# Reading a nanobody interface on a Copia-like N-terminal domain

The surface this nanobody covers is mostly helical, completed by two stretches of loop. It mixes greasy and aromatic patches with a few charged and polar side chains. It belongs to a Retrotransposon Copia-like N-terminal domain-containing protein from Phaseoleae, and the sequence used may be one domain of it.

Every pose and every ranking below is a structure prediction model's opinion of the interface, not a laboratory measurement.

Target sequence: MNEITPNMESYLYLHPSESSIVALVSPALDSNNYHSWSRSMITVLSAKNKVEFVNGNAPEPLKTDRMYGAWCRCNNMVVSWIVHSVSISIRQSILWMDKVEEIWSDLKSRYS

Starting nanobody: QVQLVESGGGSVQAGGSLRLSCAASGQTSSIFIIGWFRQAPGKEREGVAALLIEDGSTYYADSVKGRFTVSLDNAKNTVYLQMNSLKPEDTALYYCAAELVDYGGSSGRVRFNYWGQGTQVTVSA

Predicted complex (target, then binder):
Amino acid sequence: MNEITPNMESYLYLHPSESSIVALVSPALDSNNYHSWSRSMITVLSAKNKVEFVNGNAPEPLKTDRMYGAWCRCNNMVVSWIVHSVSISIRQSILWMDKVEEIWSDLKSRYS
Amino acid sequence: QVQLVESGGGSVQAGGSLRLSCAASGQTSSIFIIGWFRQAPGKEREGVAALLIEDGSTYYADSVKGRFTVSLDNAKNTVYLQMNSLKPEDTALYYCAAELVDYGGSSGRVRFNYWGQGTQVTVSA
């Protein structure tokens, strides 16, 4: 029997109109504005039903899981949104990181 | 929905130079990041250089900064890796990899979800 509810599947849903090439927060994160940046970013991610990726509630599924592809697409979309919402110098430090949660924790550790 | 083909690998003596090419085809307008990874025998694959398509920003691993340069030829949909002052430690299989803005349901990898087959670079002492 299927235990999946619309709420769990909905955070893995990306509307066709979503674009990854946009900044979600302005001004971009720099060394001086983490707290206002992070509050705004959480607000926008919550509105897009993606806050689970930054709070640990969207763990990477097994690669054999039917939802693995959808998870990767969502993770990578949120990574793109973060990359566009941080200053160029900060992009250097997070570009090679795989997961949103890793990036989020790193930014919090360094700039909060 | 993107295919990447590397070329330009080969053997060179330490101190020499090579230029790798990565020709991209398919939905190339959707590429967000394109770059180069390498894997030496017995080691984990590592990122070498990357370019963000939208603004041309470039990023380099510390081990190659000042020696390697990544660049883009938009007219040819080709990304280059110019490798100067090569060292035996640069010997590896070099891969071009890309991450798309809109994945279109593609699966299989966290980050950099499209890869070429690799081109070998061998640097002799």
């Amino acid at each position: 029997m299927n235990e999946i509810t619309p709420n769990m599947e909905s955070y893995l849903y990306l509307h066709p109109s979503e674009s990854s090439i946009v900044a979600l927060v302005s001004p971009a994160l720099d060394s001086n504005n983490y707290h206002s940046w992070s509050r705004s970013m959480i607000t926008v991610l919550s509105a897009k039903n993606k806050v689970e990726f930054v709070n640990g509630n969207a763990p990477e599924p097994l690669k054999t899981d039917r939802m693995y592809g959808a998870w990767c697409r969502c993770n990578n979309m949120v990574v793109s949104w973060i990359v566009h919402s941080v200053s160029i110098s900060i992009r250097q430090s997070i570009l090679w990181m795989d997961k949103v949660e890793e990036i989020w924790s790193d930014l919090k550790s360094r700039y909060s | 929905q993107v295919q990447l083909v590397e070329s330009g690998g080969g053997s060179v003596q330490a101190g020499g130079s090579l230029r790798l090419s990565c020709a991209a085809s398919g939905q190339t307008s959707s590429i967000f990041i394109i770059g180069w990874f390498r894997q030496a025998p017995g080691k984990e694959r590592e990122g070498v250089a990357a370019l963000l398509i939208e603004d041309g920003s470039t990023y380099y691993a510390d081990s190659v900064k000042g020696r390697f340069t990544v660049s883009l030829d938009n007219a040819k949909n080709t990304v280059y890796l110019q490798m100067n002052s090569l060292k035996p430690e640069d010997t590896a299989l070099y891969y071009c990899a890309a991450e798309l803005v809109d994945y279109g349901g593609s699966s299989g990898r966290v980050r950099f979800n499209y890869w070429g087959q690799g081109t070998q670079v061998t640097v002799s002492a």

Residues are numbered sequentially along each chain, so nanobody numbers may differ from standard antibody schemes.

On the target, W71, V79, V83, L95 and W96 offer hydrophobic surface, R73 and R91 carry positive charge, D98 carries negative charge, and H84 and Q92 can form hydrogen bonds. The nanobody meets them with all three CDRs. In CDR1, F32 lies against S80, V83 and H84, and I33 against L95. In CDR2, D55 forms a salt bridge with R91, while Y59 packs against R91, Q92 and L95. In CDR3, V110 sits against W71 and D98, R111 reaches V79 and D98, and F112 meets W96.

Each mutant is compared with the incumbent, the best design so far. A mutant predicted to be better becomes the new incumbent; otherwise its replacements are dropped.

## 1. G105Y

What happens when a CDR3 glycine that only grazes the target's R73 becomes a tyrosine? The mutant is predicted to be damaging, and the incumbent stays. The model does not settle on a position for Y105, so no new contact can be read. A likely reason is size: a large ring has to fit where there was no side chain at all.

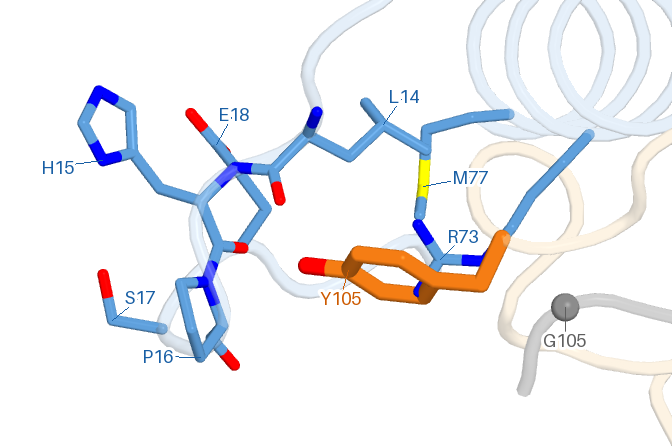
Close-up of G105Y laid onto the earlier pose, with the old side chain gray, the new one orange and target residues blue, including R73 and M77. In every panel, a dashed line is a polar contact in that particular model; the text follows the consensus of the predictions, so the two can differ.

## 2. Y59Q/G105W

Can glutamine stand in for Y59, the CDR2 tyrosine packed on R91, Q92 and L95, while G105, beside R73, becomes tryptophan? By the score, this mutant is inferior. Neither new side chain is placed with confidence. Glutamine gives up an aromatic ring and tryptophan adds a large one, but the pair is judged together, so the blame cannot be divided.

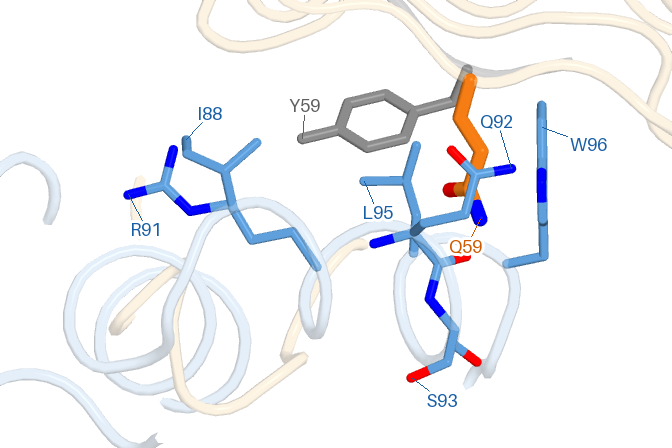
Close-up of Y59Q laid onto the earlier pose, near R91, Q92 and L95 of the target.

## 3. D55N

D55, in CDR2, holds a salt bridge with the target's R91. Does asparagine, nearly the same size but uncharged, do as well? The replacement is predicted to be deleterious. N55 has no reliable modelled position, but the change in charge is certain: asparagine cannot form a salt bridge with R91, and that probably matters here.

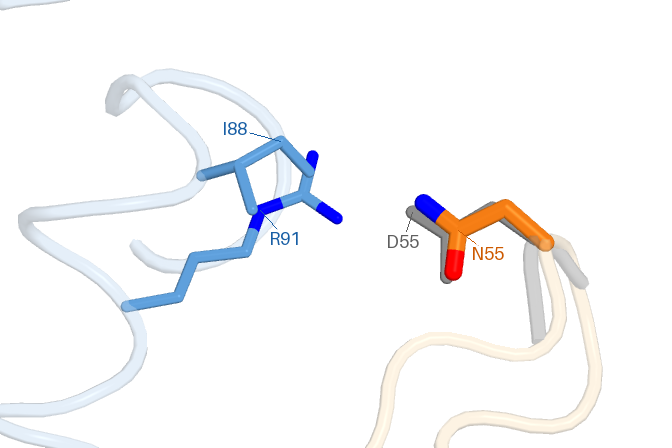
Close-up of D55N laid onto the earlier pose, near I88 and R91 of the target.

## 4. V110P/F112W

Two CDR3 residues change together: V110, against W71 and D98, becomes proline, and F112, against W96, becomes tryptophan. Does the interface accept both? The mutant is predicted to diminish binding. Neither new side chain has a dependable pose. Proline's stiffness may disturb the loop, though the larger ring at 112 could equally be at fault.

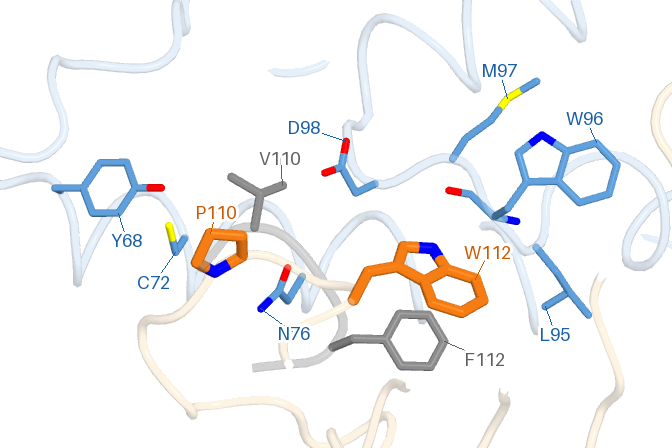
Close-up of V110P/F112W, near Y68, C72, W96 and D98 of the target.

## 5. D55F/V110H

What if D55, the partner of R91, becomes phenylalanine while V110, beside W71 and D98, becomes histidine? The score places this mutant below the incumbent; it is plainly inferior. The model commits to neither new side chain. Phenylalanine has no charge to offer R91, and histidine is larger and more polar than valine; either change, or both, could carry the cost.

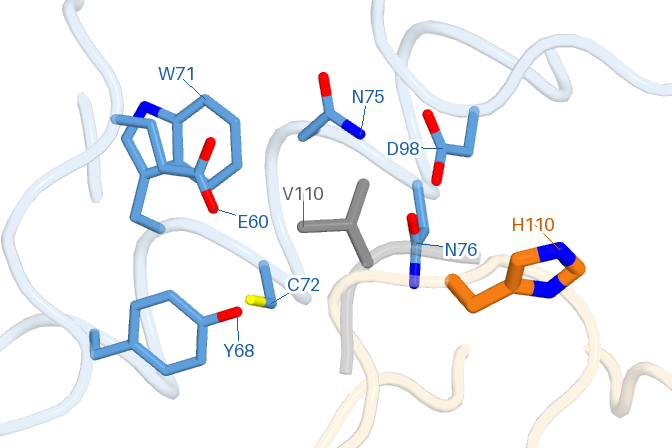
Close-up of V110H, near W71, C72, N75 and D98 of the target.

## 6. R111F

R111, in CDR3, packs on V79 and D98, and its side chain hydrogen-bonds to the backbone of L95 and M97. Would a greasy ring serve better? The replacement is predicted to be damaging. F111 is left without a trustworthy position. Phenylalanine is bulky yet cannot replace arginine's side-chain hydrogen bonds, which probably explains at least part of the loss.

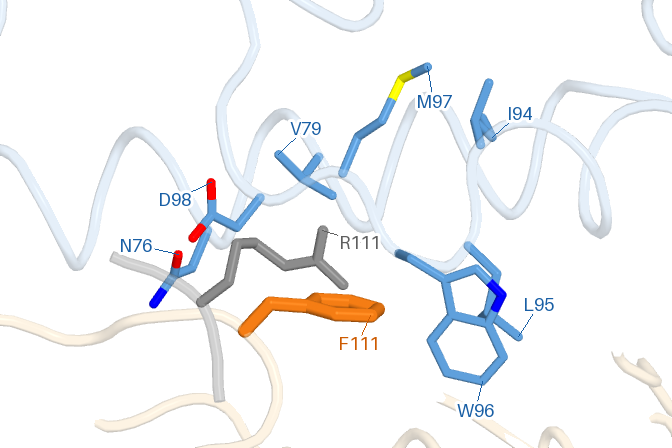
Close-up of R111F, near V79, L95, W96 and D98 of the target.

## 7. G104T

G104 is another CDR3 glycine that only brushes R73. Is there room for threonine, a modest side chain? The mutant is predicted to be deleterious, and the incumbent holds. T104 cannot be located with confidence, so the contacts say little. The added bulk may be unwelcome at this point in the loop.

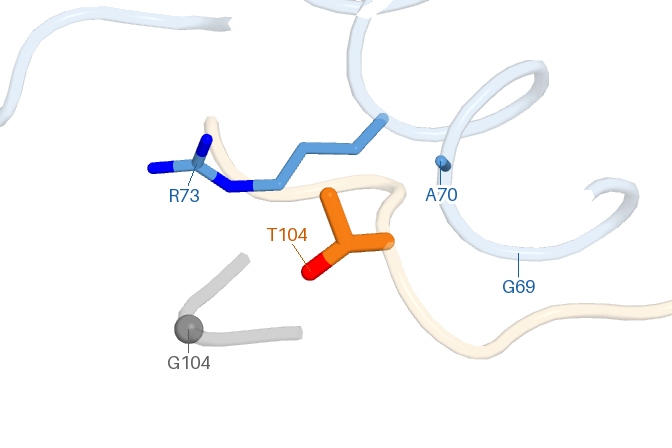
Close-up of G104T laid onto the earlier pose, near G69, A70 and R73 of the target.

## 8. F32I

F32, in CDR1, packs on S80, V83 and H84. What does it cost to swap its ring for the smaller, still greasy isoleucine? Almost nothing: the replacement is predicted to be neutral, and with no gain to keep, F32 stays. I32 makes only slight contact with I21 and S80. Elsewhere, the backbone of G108 gains a hydrogen bond to K63, R109 a salt bridge with D98, and V110 packing on N75. These gains may offset the lost ring.

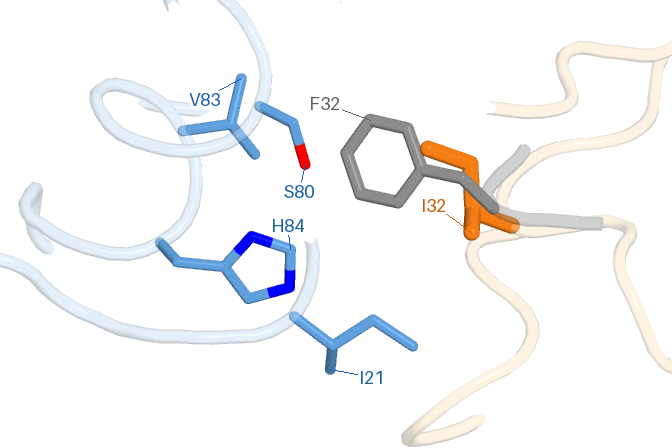
Close-up of F32I, near I21, S80, V83 and H84 of the target.

## 9. T58N

T58, in CDR2, has no steady contact with the target. Does that make it free to become asparagine? Not according to the model, which ranks the mutant plainly inferior by the score. N58 has no clear pose, and the contacts don't explain the result.

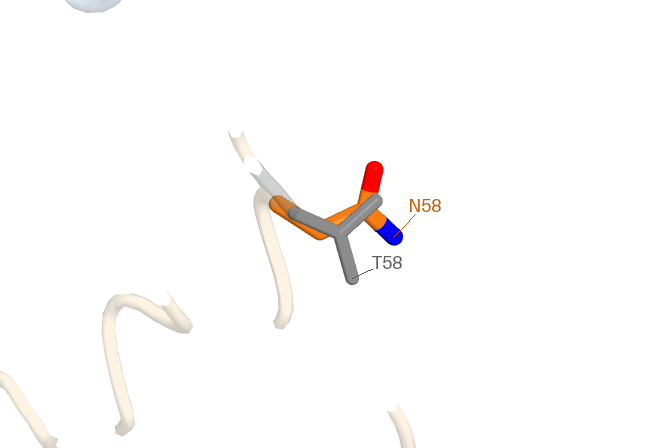
Close-up of T58N, with no target residue near enough to be drawn.

## 10. S30G

S30, in CDR1, likewise has no steady contact with the target. What does trimming it to glycine do? The replacement is predicted to be beneficial, and the S30G mutant becomes the incumbent. G30 touches nothing either, and E54 even loses its packing on H84. The contacts therefore give no reason for the gain.

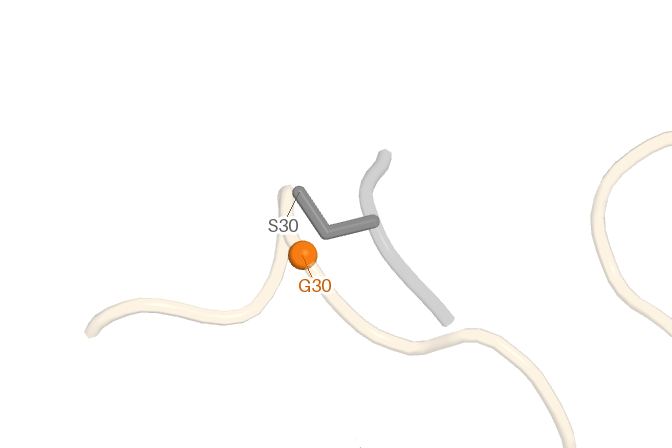
Close-up of S30G, with no target residue near enough to be drawn.

## 11. F32L/R111K

In the new incumbent, F32 packs on S80 and H84, while R111 keeps its packing on V79 and D98 and its hydrogen bonds to the backbone of L95 and M97. Can leucine and lysine, fairly close relatives, take over? The mutant is predicted to be strongly damaging. Neither newcomer is confidently placed. Lysine keeps the positive charge, so charge alone may not be enough at 111, but the leucine shares the suspicion.

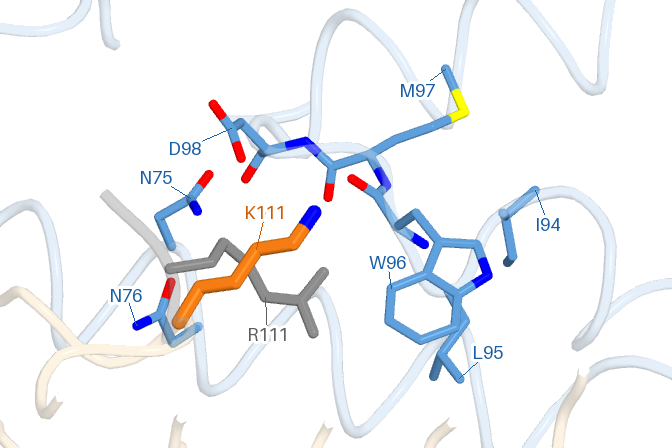
Close-up of R111K laid onto the earlier pose, near N76, L95, M97 and D98 of the target.

## 12. Y59Q

Y59 now hydrogen-bonds to R91 as well as packing on R91, Q92 and L95. With nothing else changed, is glutamine acceptable there? The replacement is predicted to diminish binding. Q59's position remains uncertain. Glutamine is polar but has no aromatic ring, and that missing surface is the likeliest cost.

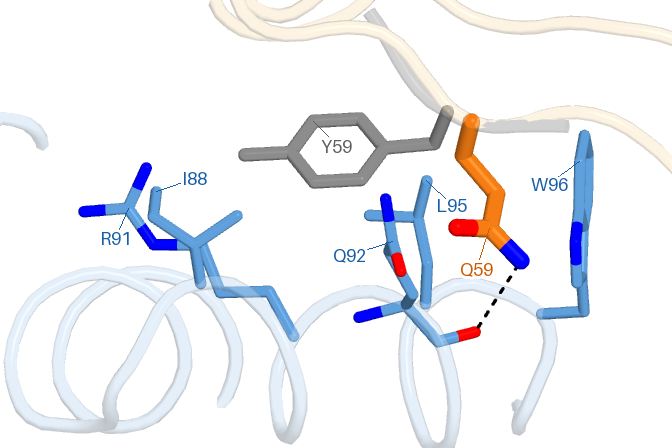
Close-up of Y59Q, near I88, R91, Q92 and L95 of the target.

## 13. R111L

Does leucine, a flexible greasy side chain, suit position 111 beside V79 and D98? By the score, this mutant is far inferior. No firm pose emerges for L111. Leucine fills space without being able to form arginine's side-chain hydrogen bonds to the backbone of L95 and M97, a plausible source of the loss.

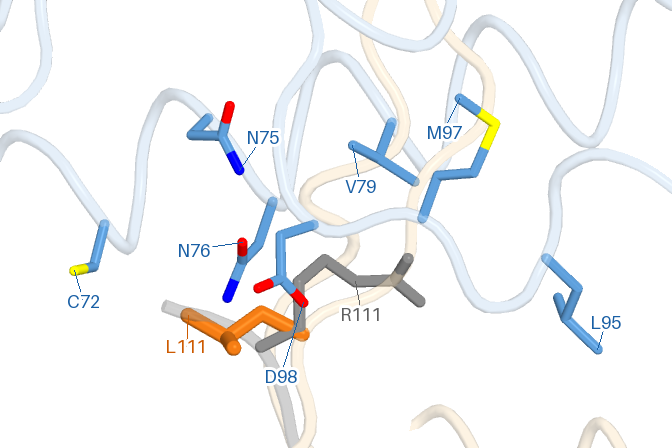
Close-up of R111L laid onto the earlier pose, near N76, V79, L95 and D98 of the target.

## 14. V101W

V101, in CDR3, packs on the target's S20. Could a tryptophan cover more of the surface? The replacement is predicted to be severely deleterious. The model gives W101 no definite place. Tryptophan is far larger than valine, and this spot may simply lack the room.

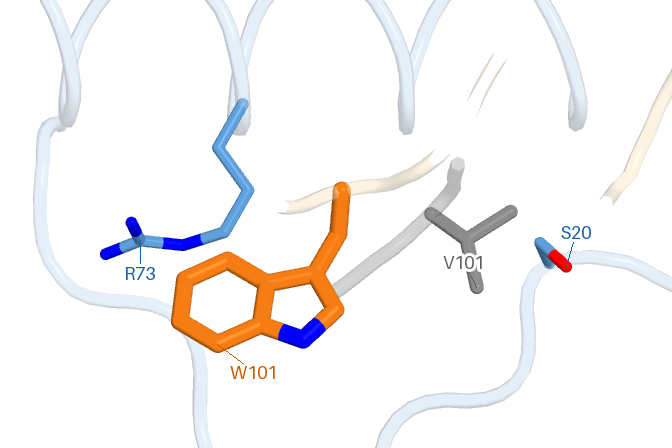
Close-up of V101W laid onto the earlier pose, near S20 and R73 of the target.

## 15. V110G

V110 packs on W71 and D98, and its backbone hydrogen-bonds to N76. What if the side chain is removed? The mutant is predicted to be damaging. G110's pose is unclear, but glycine certainly has no side chain to lay against W71, so lost hydrophobic contact is the likely reason.

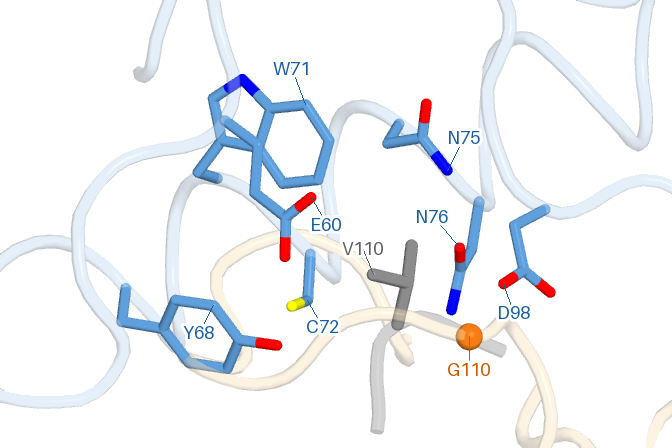
Close-up of V110G laid onto the earlier pose, near W71, C72, N76 and D98 of the target.

## 16. L52G/D102Y

L52, in CDR2, packs on L95, while D102, in CDR3, only skims R73. What follows when the first becomes glycine and the second tyrosine? The mutant is predicted to diminish binding heavily. Neither replacement has a readable pose. One removes a greasy side chain and the other a negative charge near an arginine; which matters more cannot be told.

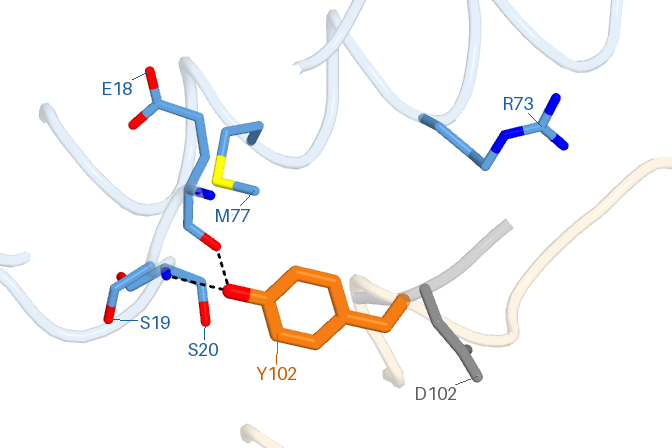
Close-up of D102Y, near S19, S20, R73 and M77 of the target.

## 17. E54S

In the incumbent, E54, in CDR2, packs on I21. Is a short, neutral serine a fair exchange for a long, charged glutamate? The replacement is predicted to boost binding by a wide margin, and E54S joins S30G in the incumbent. S54 still packs on I21, and adds packing on H84 and a hydrogen bond to it. Nearby, S57 gains a hydrogen bond to R91. A small polar side chain probably fits this spot more closely.

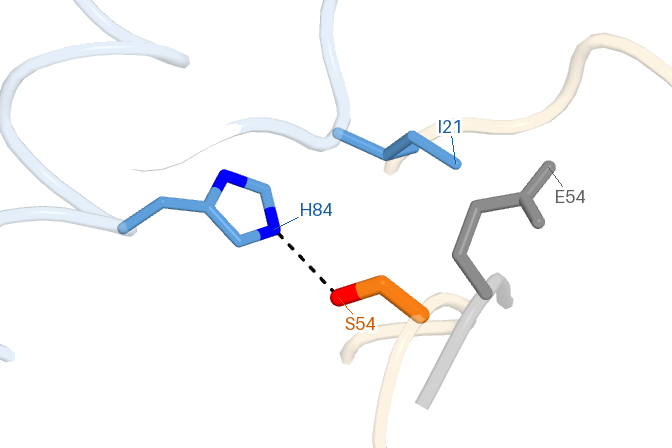
Close-up of E54S, near I21 and H84 of the target.

## 18. Y59Q

With S54 in place, Y59 packs on I88, R91, Q92 and L95 and hydrogen-bonds to R91. Is glutamine any easier to accept now? The mutant is predicted to be far worse than the incumbent, a markedly deleterious change. This time Q59 is resolved: it packs only on Q92 and L95, and the hydrogen bond to R91 is gone. The neighboring Y60 also loses its backbone hydrogen bond to Q92. The smaller contact surface fits the drop.

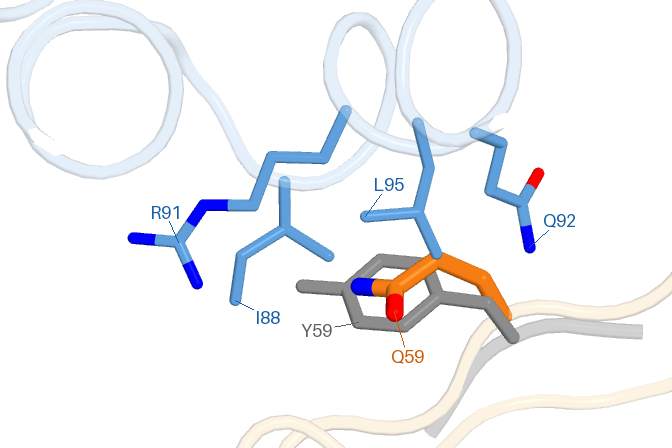
Close-up of Y59Q, near I88, R91, Q92 and L95 of the target.

## 19. I33L/R111G

I33, in CDR1, packs on L95; R111 packs on V79 and D98 and hydrogen-bonds to the backbone of L95 and M97. What if they become leucine and glycine together? The pair is predicted to be advantageous, and both replacements enter the incumbent.

L33 still packs on L95. G111 gives up the arginine's contacts, but its backbone hydrogen-bonds to N76, as does that of L100, and V110 now packs on C72 and N75. In exchange, F32 loses V83 and H84, and S57 loses its bond to R91. Removing the bulk at 111 may let the loop sit closer, though the two replacements cannot be credited separately.

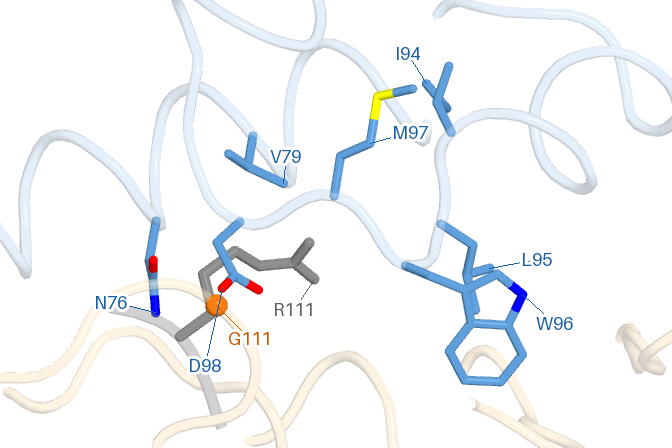
Close-up of R111G, near N76, V79, L95 and D98 of the target.

## The best design

The last incumbent is the best overall, carrying S30G, I33L, E54S and R111G. It is predicted to be far better than the starting nanobody.

Final nanobody: QVQLVESGGGSVQAGGSLRLSCAASGQTSGIFLIGWFRQAPGKEREGVAALLISDGSTYYADSVKGRFTVSLDNAKNTVYLQMNSLKPEDTALYYCAAELVDYGGSSGRVGFNYWGQGTQVTVSA

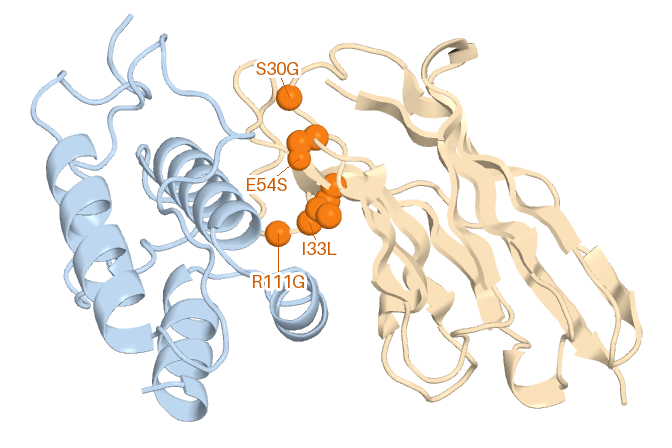
The whole final complex, with the target pale blue, the binder pale orange and the side chains that differ from the start shown as orange spheres.

## What this target wants from a binder

The predictions favor an aromatic side chain that can also hydrogen-bond at 59, facing R91, Q92 and L95; glutamine loses there every time, twice on its own. They favor a negative charge at 55 to pair with R91, since asparagine alone is worse. At 54 they prefer a small polar residue near I21 and H84 to a longer charged one.

In CDR3, position 110 wants a compact hydrophobic side chain against W71: glycine loses alone, while proline and histidine lose only in company. V101 is best left small, given the result with tryptophan. G104 and G105 are best left bare, as threonine and tyrosine each lose there.

Position 111 is subtler. Phenylalanine and leucine fail alone, and lysine fails alongside F32L, yet glycine succeeds alongside I33L. Either arginine's full set of contacts or no side chain at all seems preferable to a partial substitute. Position 33 keeps its contact with L95 as isoleucine or leucine, and 32 accepts isoleucine without gain.

F37, A50 and F112 all meet W96 in the final model. Only F112 was varied, and never alone, so keeping these hydrophobic is a cautious default. Finally, positions 30 and 58 touch nothing steadily, yet changing them shifts the ranking. A residue without contacts is not necessarily a free choice.